The target is the 4'-phosphopantetheinyl transferase Sfp from unclassified Lachnospiraceae.

Target sequence: MRCIFAGLLFRYAFLQQGYGINEWQQIETTEGTYGKPYLIKYPTFHYSLSHSGEWVACAVDTKSVGIDIQEMKSWKLTLAKRFYHEEEFNRLLMLQRYDVDEQTKEFYRMWTAKESAVKWSGRGIGGGIQQFVTATDYKSIYDINQKQRINIRQYRVSRDYIVCVCSENNNFPDLPQQVNLEYQ

Starting binder: MSISEENRRALANGEPVVQNPEITEEQRAAARAIVSTLEEARRVLAVDPEYRNLSDEEVERLRAEL

Co-folded model of the target and the binder:
């Protein structure tokens, strides 16, 4: 567990926004109704944290943001049948006969997209992933209840790990930024 | 435009920052320097609600893992 490094990623991101150490020492965090954390004194500084295995990820934005990182491992088609939209599930079914490895990648591309959108929305975890339908090009996700499309960007950070960020921003970089604590 | 200013703009636009599990000794040393007190360790932990209400002993145990 790298819980301290999750906080250090956030600290890095906070200072990189031009805030100083005095401001960092004065931060106060709390939670929204559904557990999404936010800064009391900096309401326009939004963030999301995620970890999977030993990987840690953080995203920050001037508007709401969500991030999810997942190890691509075993999964169940019945889970996708229960929670994925019919179009998404049918894409997985098509791959079952042709390429199981690609099927696993597609499952986790959809899963991380949906989880990042749930975090972006701040409306909770669990059944909330059913509200979101991933676009086939993985550049956006549709919020069924709000009837709006949100931008996403995915990164393959290793052979077995995928990251998805959900944001109203559409200027995602080609690569995630690697934290550098030595220059703080 | 400085490197710091450019990085600040990029991070503010929903751009991810990640930590590879293969942490260098230089990164470890920097981390230990940043969280050299109980107060600072508690501050970095508190950004995640799961770790906001840890006891002093729990915080020190986590800090010692660095």
């Amino acid at each position: 567990m790298r819980c301290i490094f999750a906080g250090l990623l956030f600290r890095y991101a906070f200072l990189q926004q031009g805030y100083g150490i005095n401001e960092w020492q004065q931060i106060e965090t709390t939670e929204g109704t559904y557990g999404k954390p936010y800064l009391i004194k900096y309401p326009t500084f939004h963030y999301s944290l995620s970890h999977s295995g030993e990987w840690v990820a953080c995203a920050v934005d001037t508007k709401s943001v969500g991030i999810d990182i997942q190890e691509m491992k075993s999964w169940k088609l019945t889970l996708a049948k229960r929670f994925y939209h019919e179009e998404e599930f049918n894409r997985l079914l098509m791959l079952q006969r042709y390429d199981v490895d690609e099927q696993t990648k597609e499952f986790y591309r959809m899963w991380t997209a949906k989880e990042s959108a749930v975090k972006w929305s701040g409306r909770g975890i669990g059944g909330g992933i059913q509200q979101f339908v991933t676009a086939t090009d993985y550049k956006s996700i549709y919020d069924i209840n709000q009837k709006q499309r949100i931008n996403i960007r995915q990164y393959r950070v290793s052979r077995d790990y995928i990251v998805c960020v959900c944001s109203e921003n559409n200027n995602f970089p080609d690569l995630p930024q690697q934290v550098n604590l030595e220059y703080q | 435009m400085s490197i710091s200013e450019e990085n600040r703009r990029a991070l503010a636009n929903g751009e991810p920052v990640v930590q590879n599990p293969e942490i260098t000794e230089e990164q470890r040393a920097a981390a230990r320097a940043i969280v050299s007190t109980l107060e600072e360790a508690r501050r970095v932990l508190a950004v995640d609600p799961e770790y906001r209400n840890l006891s002093d002993e729990e915080v020190e145990r986590l800090r010692a893992e660095l």

All structures and binding outcomes here are computer predictions, not measurements.

Problem: Binder Glu40, in helix 3, forms a salt bridge with target Arg11 and a hydrogen bond with Trp24. Does the Glu40Met variant retain, exceed or fall short of the starting sequence's predicted binding?

Solution: It falls far short. The binder docks differently, with Met40 against target Asn180. Methionine cannot replace the charge pairing, which probably anchors helix 3.

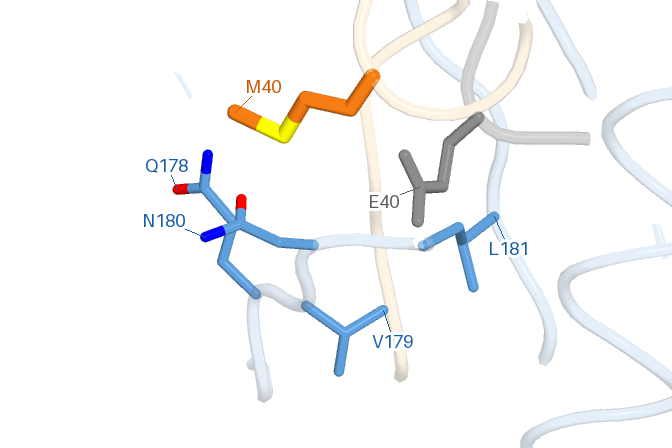
Glu40Met near target Asn180 and Leu181, with the old side chain gray, the new one orange and target residues blue. Here and below, any dashes link polar atoms that lie close in one sampled model; the text follows the consensus of the predictions, so the two can differ.

Problem: Binder loop residue Glu15 only grazes target Cys58, Ala59, Val60 and Pro173. Identify the impact of Glu15Trp on predicted binding strength.

Solution: It is essentially unaffected. Trp15 meets target Pro173 and hydrogen-bonds with Gln177 and the Val60 backbone, but binder Ile34 loses target Leu181, perhaps offsetting this. The parent sequence stays.

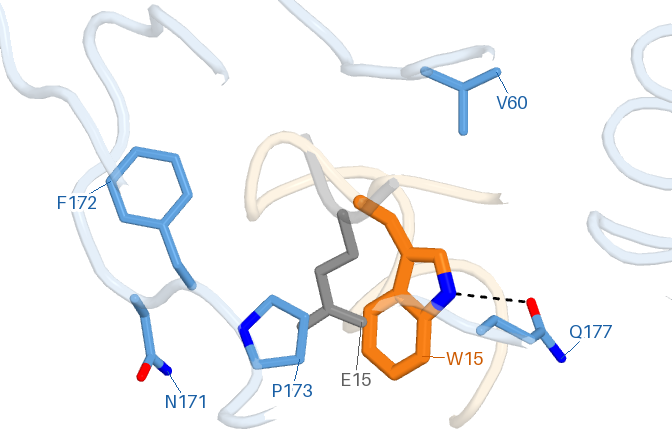
Glu15Trp with target Val60, Pro173 and Gln177.

Problem: Binder Arg8, in helix 1, touches target Gln17 and Gly18. Is complex formation predicted to be favoured or disfavoured by Arg8Met?

Solution: Neither, so the mutation is dropped. Met8 touches target Thr62 instead, suggesting that the positive charge is dispensable.

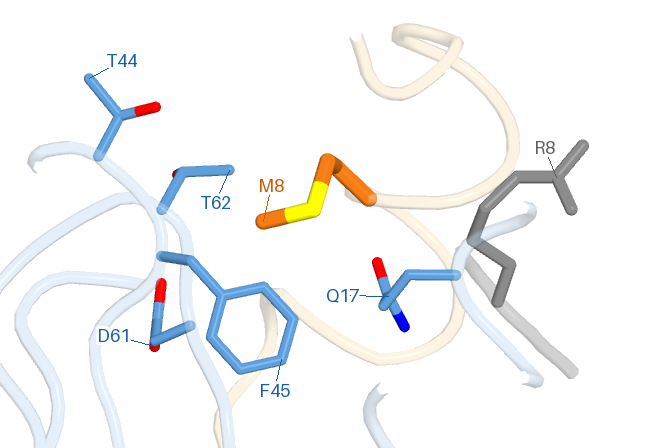
Arg8Met near target Gln17 and Thr62.

Problem: Binder Ala12, in helix 1, shares a backbone hydrogen bond with target Thr62. Determine how Ala12Tyr compares with the parent sequence in modelled binding.

Solution: It retains about the same binding and is set aside. Tyr12 lies against target Gln17, Phe45, Asp61 and Thr62, but the added surface may only compensate for the lost backbone bond.

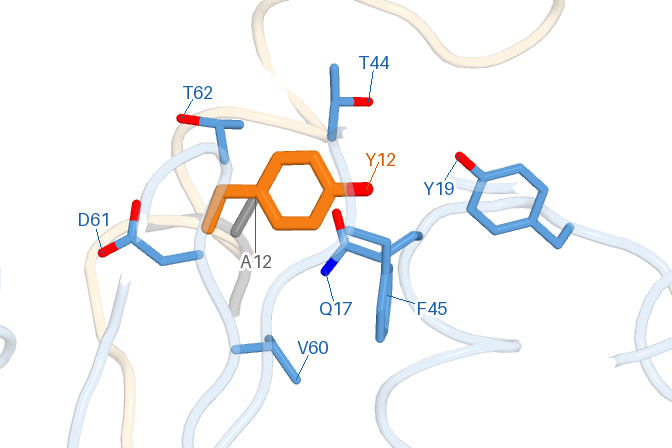
Ala12Tyr with target Gln17, Phe45, Asp61 and Thr62.

Problem: Binder strand residue Val17 touches target Leu9, Tyr12, Gln177 and Val179 and pairs backbones with Cys58. What does Val17Thr do to predicted binding strength?

Solution: It decreases sharply. The binder settles elsewhere, with Thr17 pairing backbones with target Glu182. Threonine matches valine's shape, so its hydroxyl is probably unwelcome among these largely nonpolar neighbours.

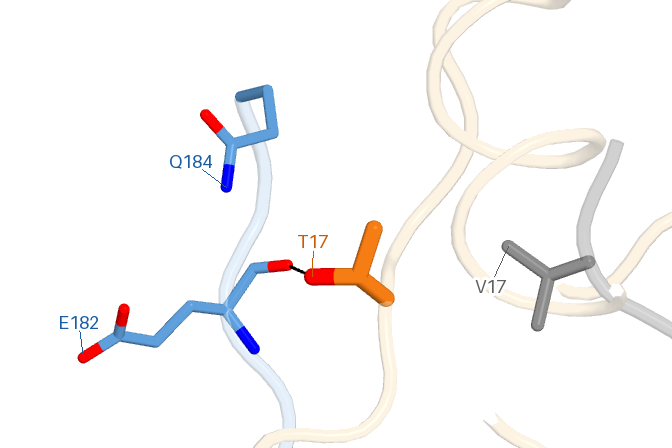
Val17Thr near target Glu182 and Gln184.

Problem: Binder Ala31, in helix 2, rests against target Phe5. Does Ala31His favour or disfavour the modelled complex?

Solution: It disfavours it. The binder moves, and His31 meets target Gln16, Gln17 and Val60, while binder Ala30 and Ile34 lose target Leu181. There is probably too little room for a ring beside Phe5.

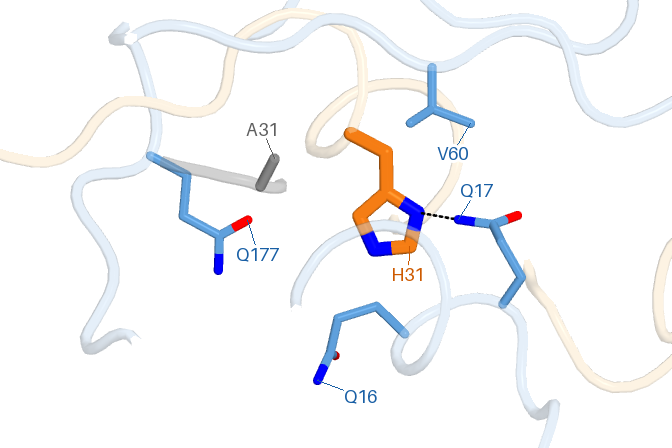
Ala31His near target Gln16, Gln17 and Val60.

Problem: Binder loop residue Pro16 touches target Tyr155, Val165 and Pro176 and pairs backbones with Gln177. Determine whether Pro16His retains, exceeds or falls short of the parent sequence's predicted binding.

Solution: It retains it and is not adopted. His16 keeps these target partners, apart from trading Pro176 for Pro173, so proline's rigidity seems unnecessary.

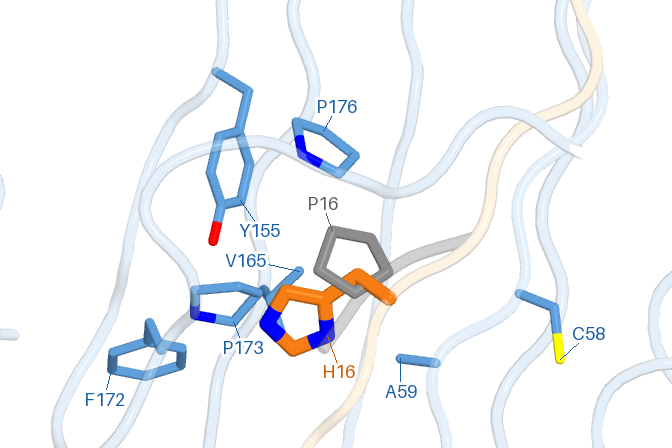
Pro16His with target Tyr155, Val165 and Pro173.

Problem: Binder strand residue Asn20 leans against target Trp55. Identify the impact of Asn20Ile on expected binding strength.

Solution: It increases, and this variant becomes the parent sequence. Ile20 nestles among target Ala57, Tyr155, Val157, Val163 and Pro176. The strand slides by about two residues, so binder Val18 takes Pro16's former site, and helix 1 gains hydrogen bonds to target Gln16 and Gln177. Burying a branched hydrocarbon in this nonpolar pocket probably drives the rearrangement.

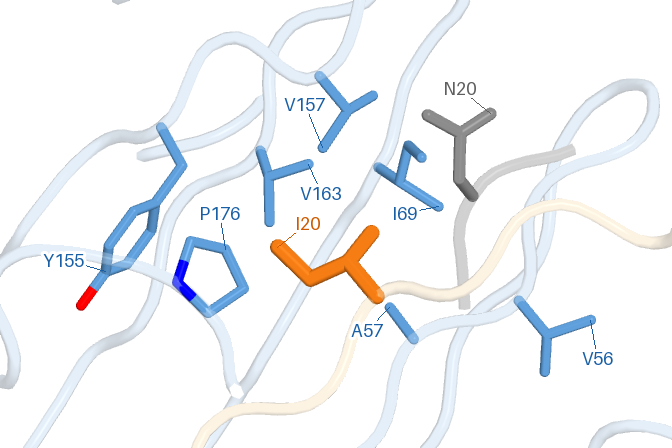
Asn20Ile among target Ala57, Tyr155, Val157, Val163 and Pro176.

Problem: Binder Glu22, on the strand, touches target Glu54 and Trp55. Is complex formation predicted to be favoured or disfavoured by Glu22Arg?

Solution: Neither, and the parent sequence stands. Arg22 has the same neighbours and forms no salt bridge with target Glu54, so charge appears to matter little here.

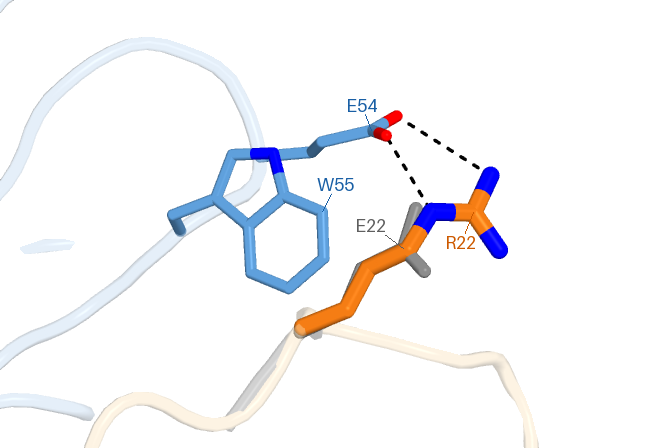
Glu22Arg beside target Glu54 and Trp55.

Problem: Binder strand residue Val18 now touches target Tyr155, Val165 and Pro173 and pairs backbones with Gln177. How does Val18Asp compare with the parent sequence in computed binding?

Solution: It falls far short. The binder takes another orientation, leaving Asp18 without a stable partner. Burying a carboxylate in that hydrophobic site is probably too costly.

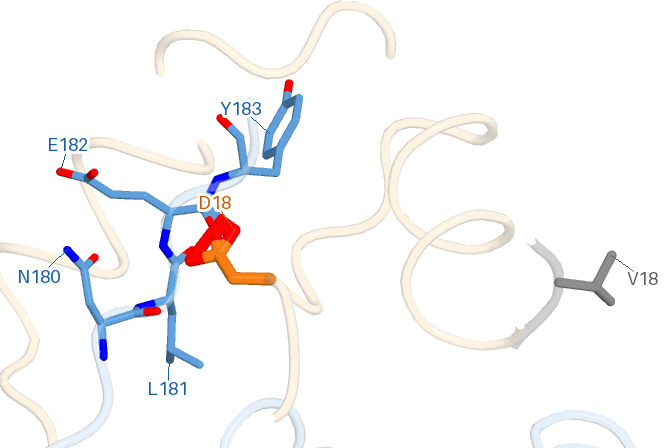
Val18Asp with target Asn180, Leu181, Glu182 and Tyr183.

Problem: Binder Leu11, in helix 1, lies against target Gln17, Val60 and Asp61. Identify the effect of Leu11Met on predicted binding strength.

Solution: There is no real change, and leucine stays. Met11 keeps those neighbours and adds target Thr62; either hydrophobic side chain seems adequate.

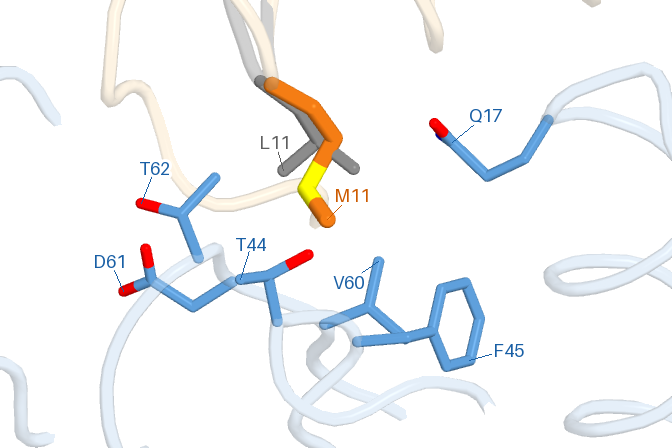
Leu11Met with target Gln17, Val60, Asp61 and Thr62.

Problem: Binder Gln27, in helix 2, hydrogen-bonds to the backbone of target Val179 and Leu181. Is the modelled complex favoured or disfavoured by Gln27Met?

Solution: Neither, so glutamine remains. Met27 contacts target Phe5 and Leu181, apparently an even trade of hydrogen bonds for hydrophobic contact.

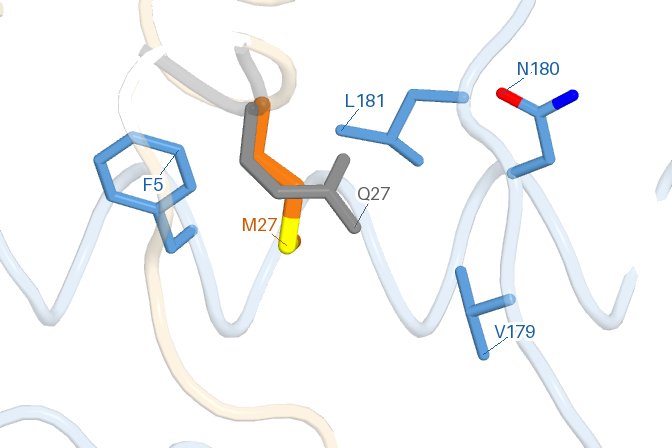
Gln27Met with target Phe5, Val179 and Leu181.

Problem: Binder Leu62, in helix 4, touches target Cys3. Determine whether Leu62Trp retains, exceeds or falls short of the parent sequence's predicted binding.

Solution: It retains it and is not kept. Trp62 also reaches target Met1, while contacts elsewhere are both gained and lost. This position seems to tolerate bulk without profiting from it.

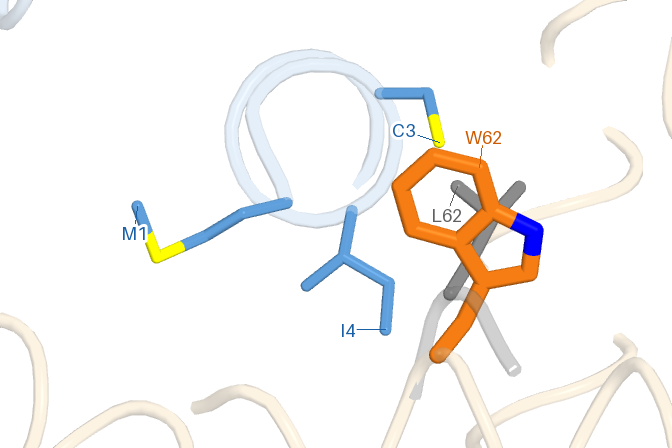
Leu62Trp beside target Met1 and Cys3.

Problem: Binder strand residue Pro21 touches target Leu9 and Val179 and pairs backbones with Val56. Identify the impact of Pro21Leu on modelled binding strength.

Solution: It increases, and the mutation joins Asn20Ile in the parent sequence. Leu21 keeps the pairing and contacts target Phe5, Leu9, Val56 and Leu181, while binder Ile20 gains a backbone bond with target Val179. Leucine probably fills this hydrophobic patch better and, unlike proline, supports regular strand geometry.

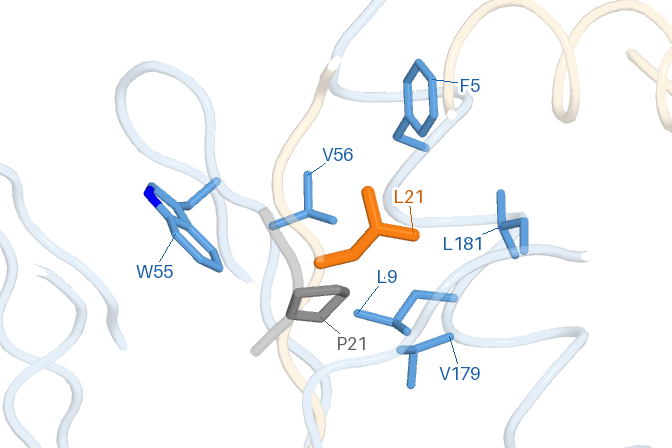
Pro21Leu among target Phe5, Leu9, Val56 and Leu181.

Problem: Binder loop residue Pro16 now sits against target Asp61, Asn169 and Phe172. Is complex formation predicted to be favoured or disfavoured by Pro16Thr?

Solution: Neither, and proline stays. Thr16 hydrogen-bonds with target Asp61 and the Asn171 backbone, but binder Glu15 loses target Pro173. As with histidine earlier, the position appears permissive.

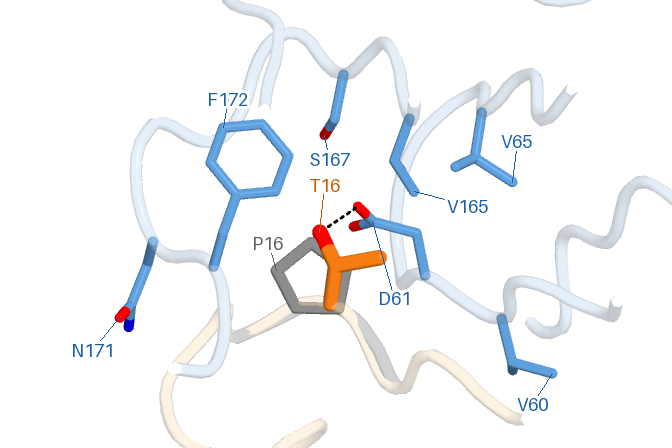
Pro16Thr with target Asp61, Asn171 and Phe172.

The best design carries Asn20Ile and Pro21Leu and is predicted to bind far better than the start: MSISEENRRALANGEPVVQILEITEEQRAAARAIVSTLEEARRVLAVDPEYRNLSDEEVERLRAEL

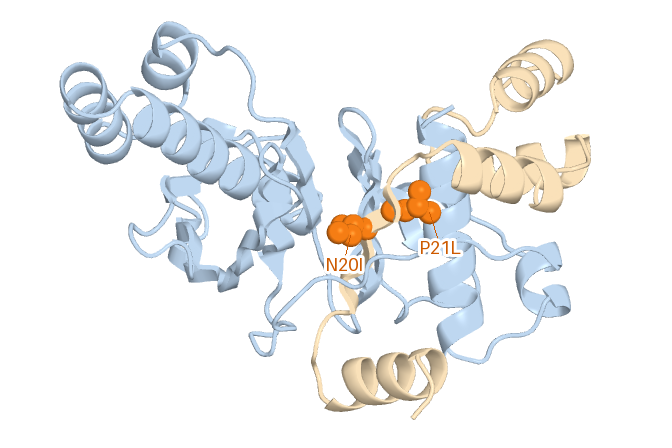
The final complex, with the target pale blue, the binder pale orange and the mutated side chains as orange spheres.

For this target, the predictions favour a binder strand that pairs backbones with target Val56, Cys58 and Val60 on one side and Gln177 and Val179 on the other. It wants hydrophobic side chains at binder positions 18, 20 and 21: valine by target Val165, isoleucine by Ala57 and Val157, and leucine by Phe5 and Leu9. The binder's helices appear to need a small residue at 31, against target Phe5, and an acidic one at 40, facing target Arg11 and Trp24.

The predictions argue against charge at binder position 18, bulk at 31, loss of the salt bridge at 40 and, in the starting strand alignment, a hydroxyl at 17. Larger side chains at binder positions 12, 15 and 62 add contacts without a predicted gain.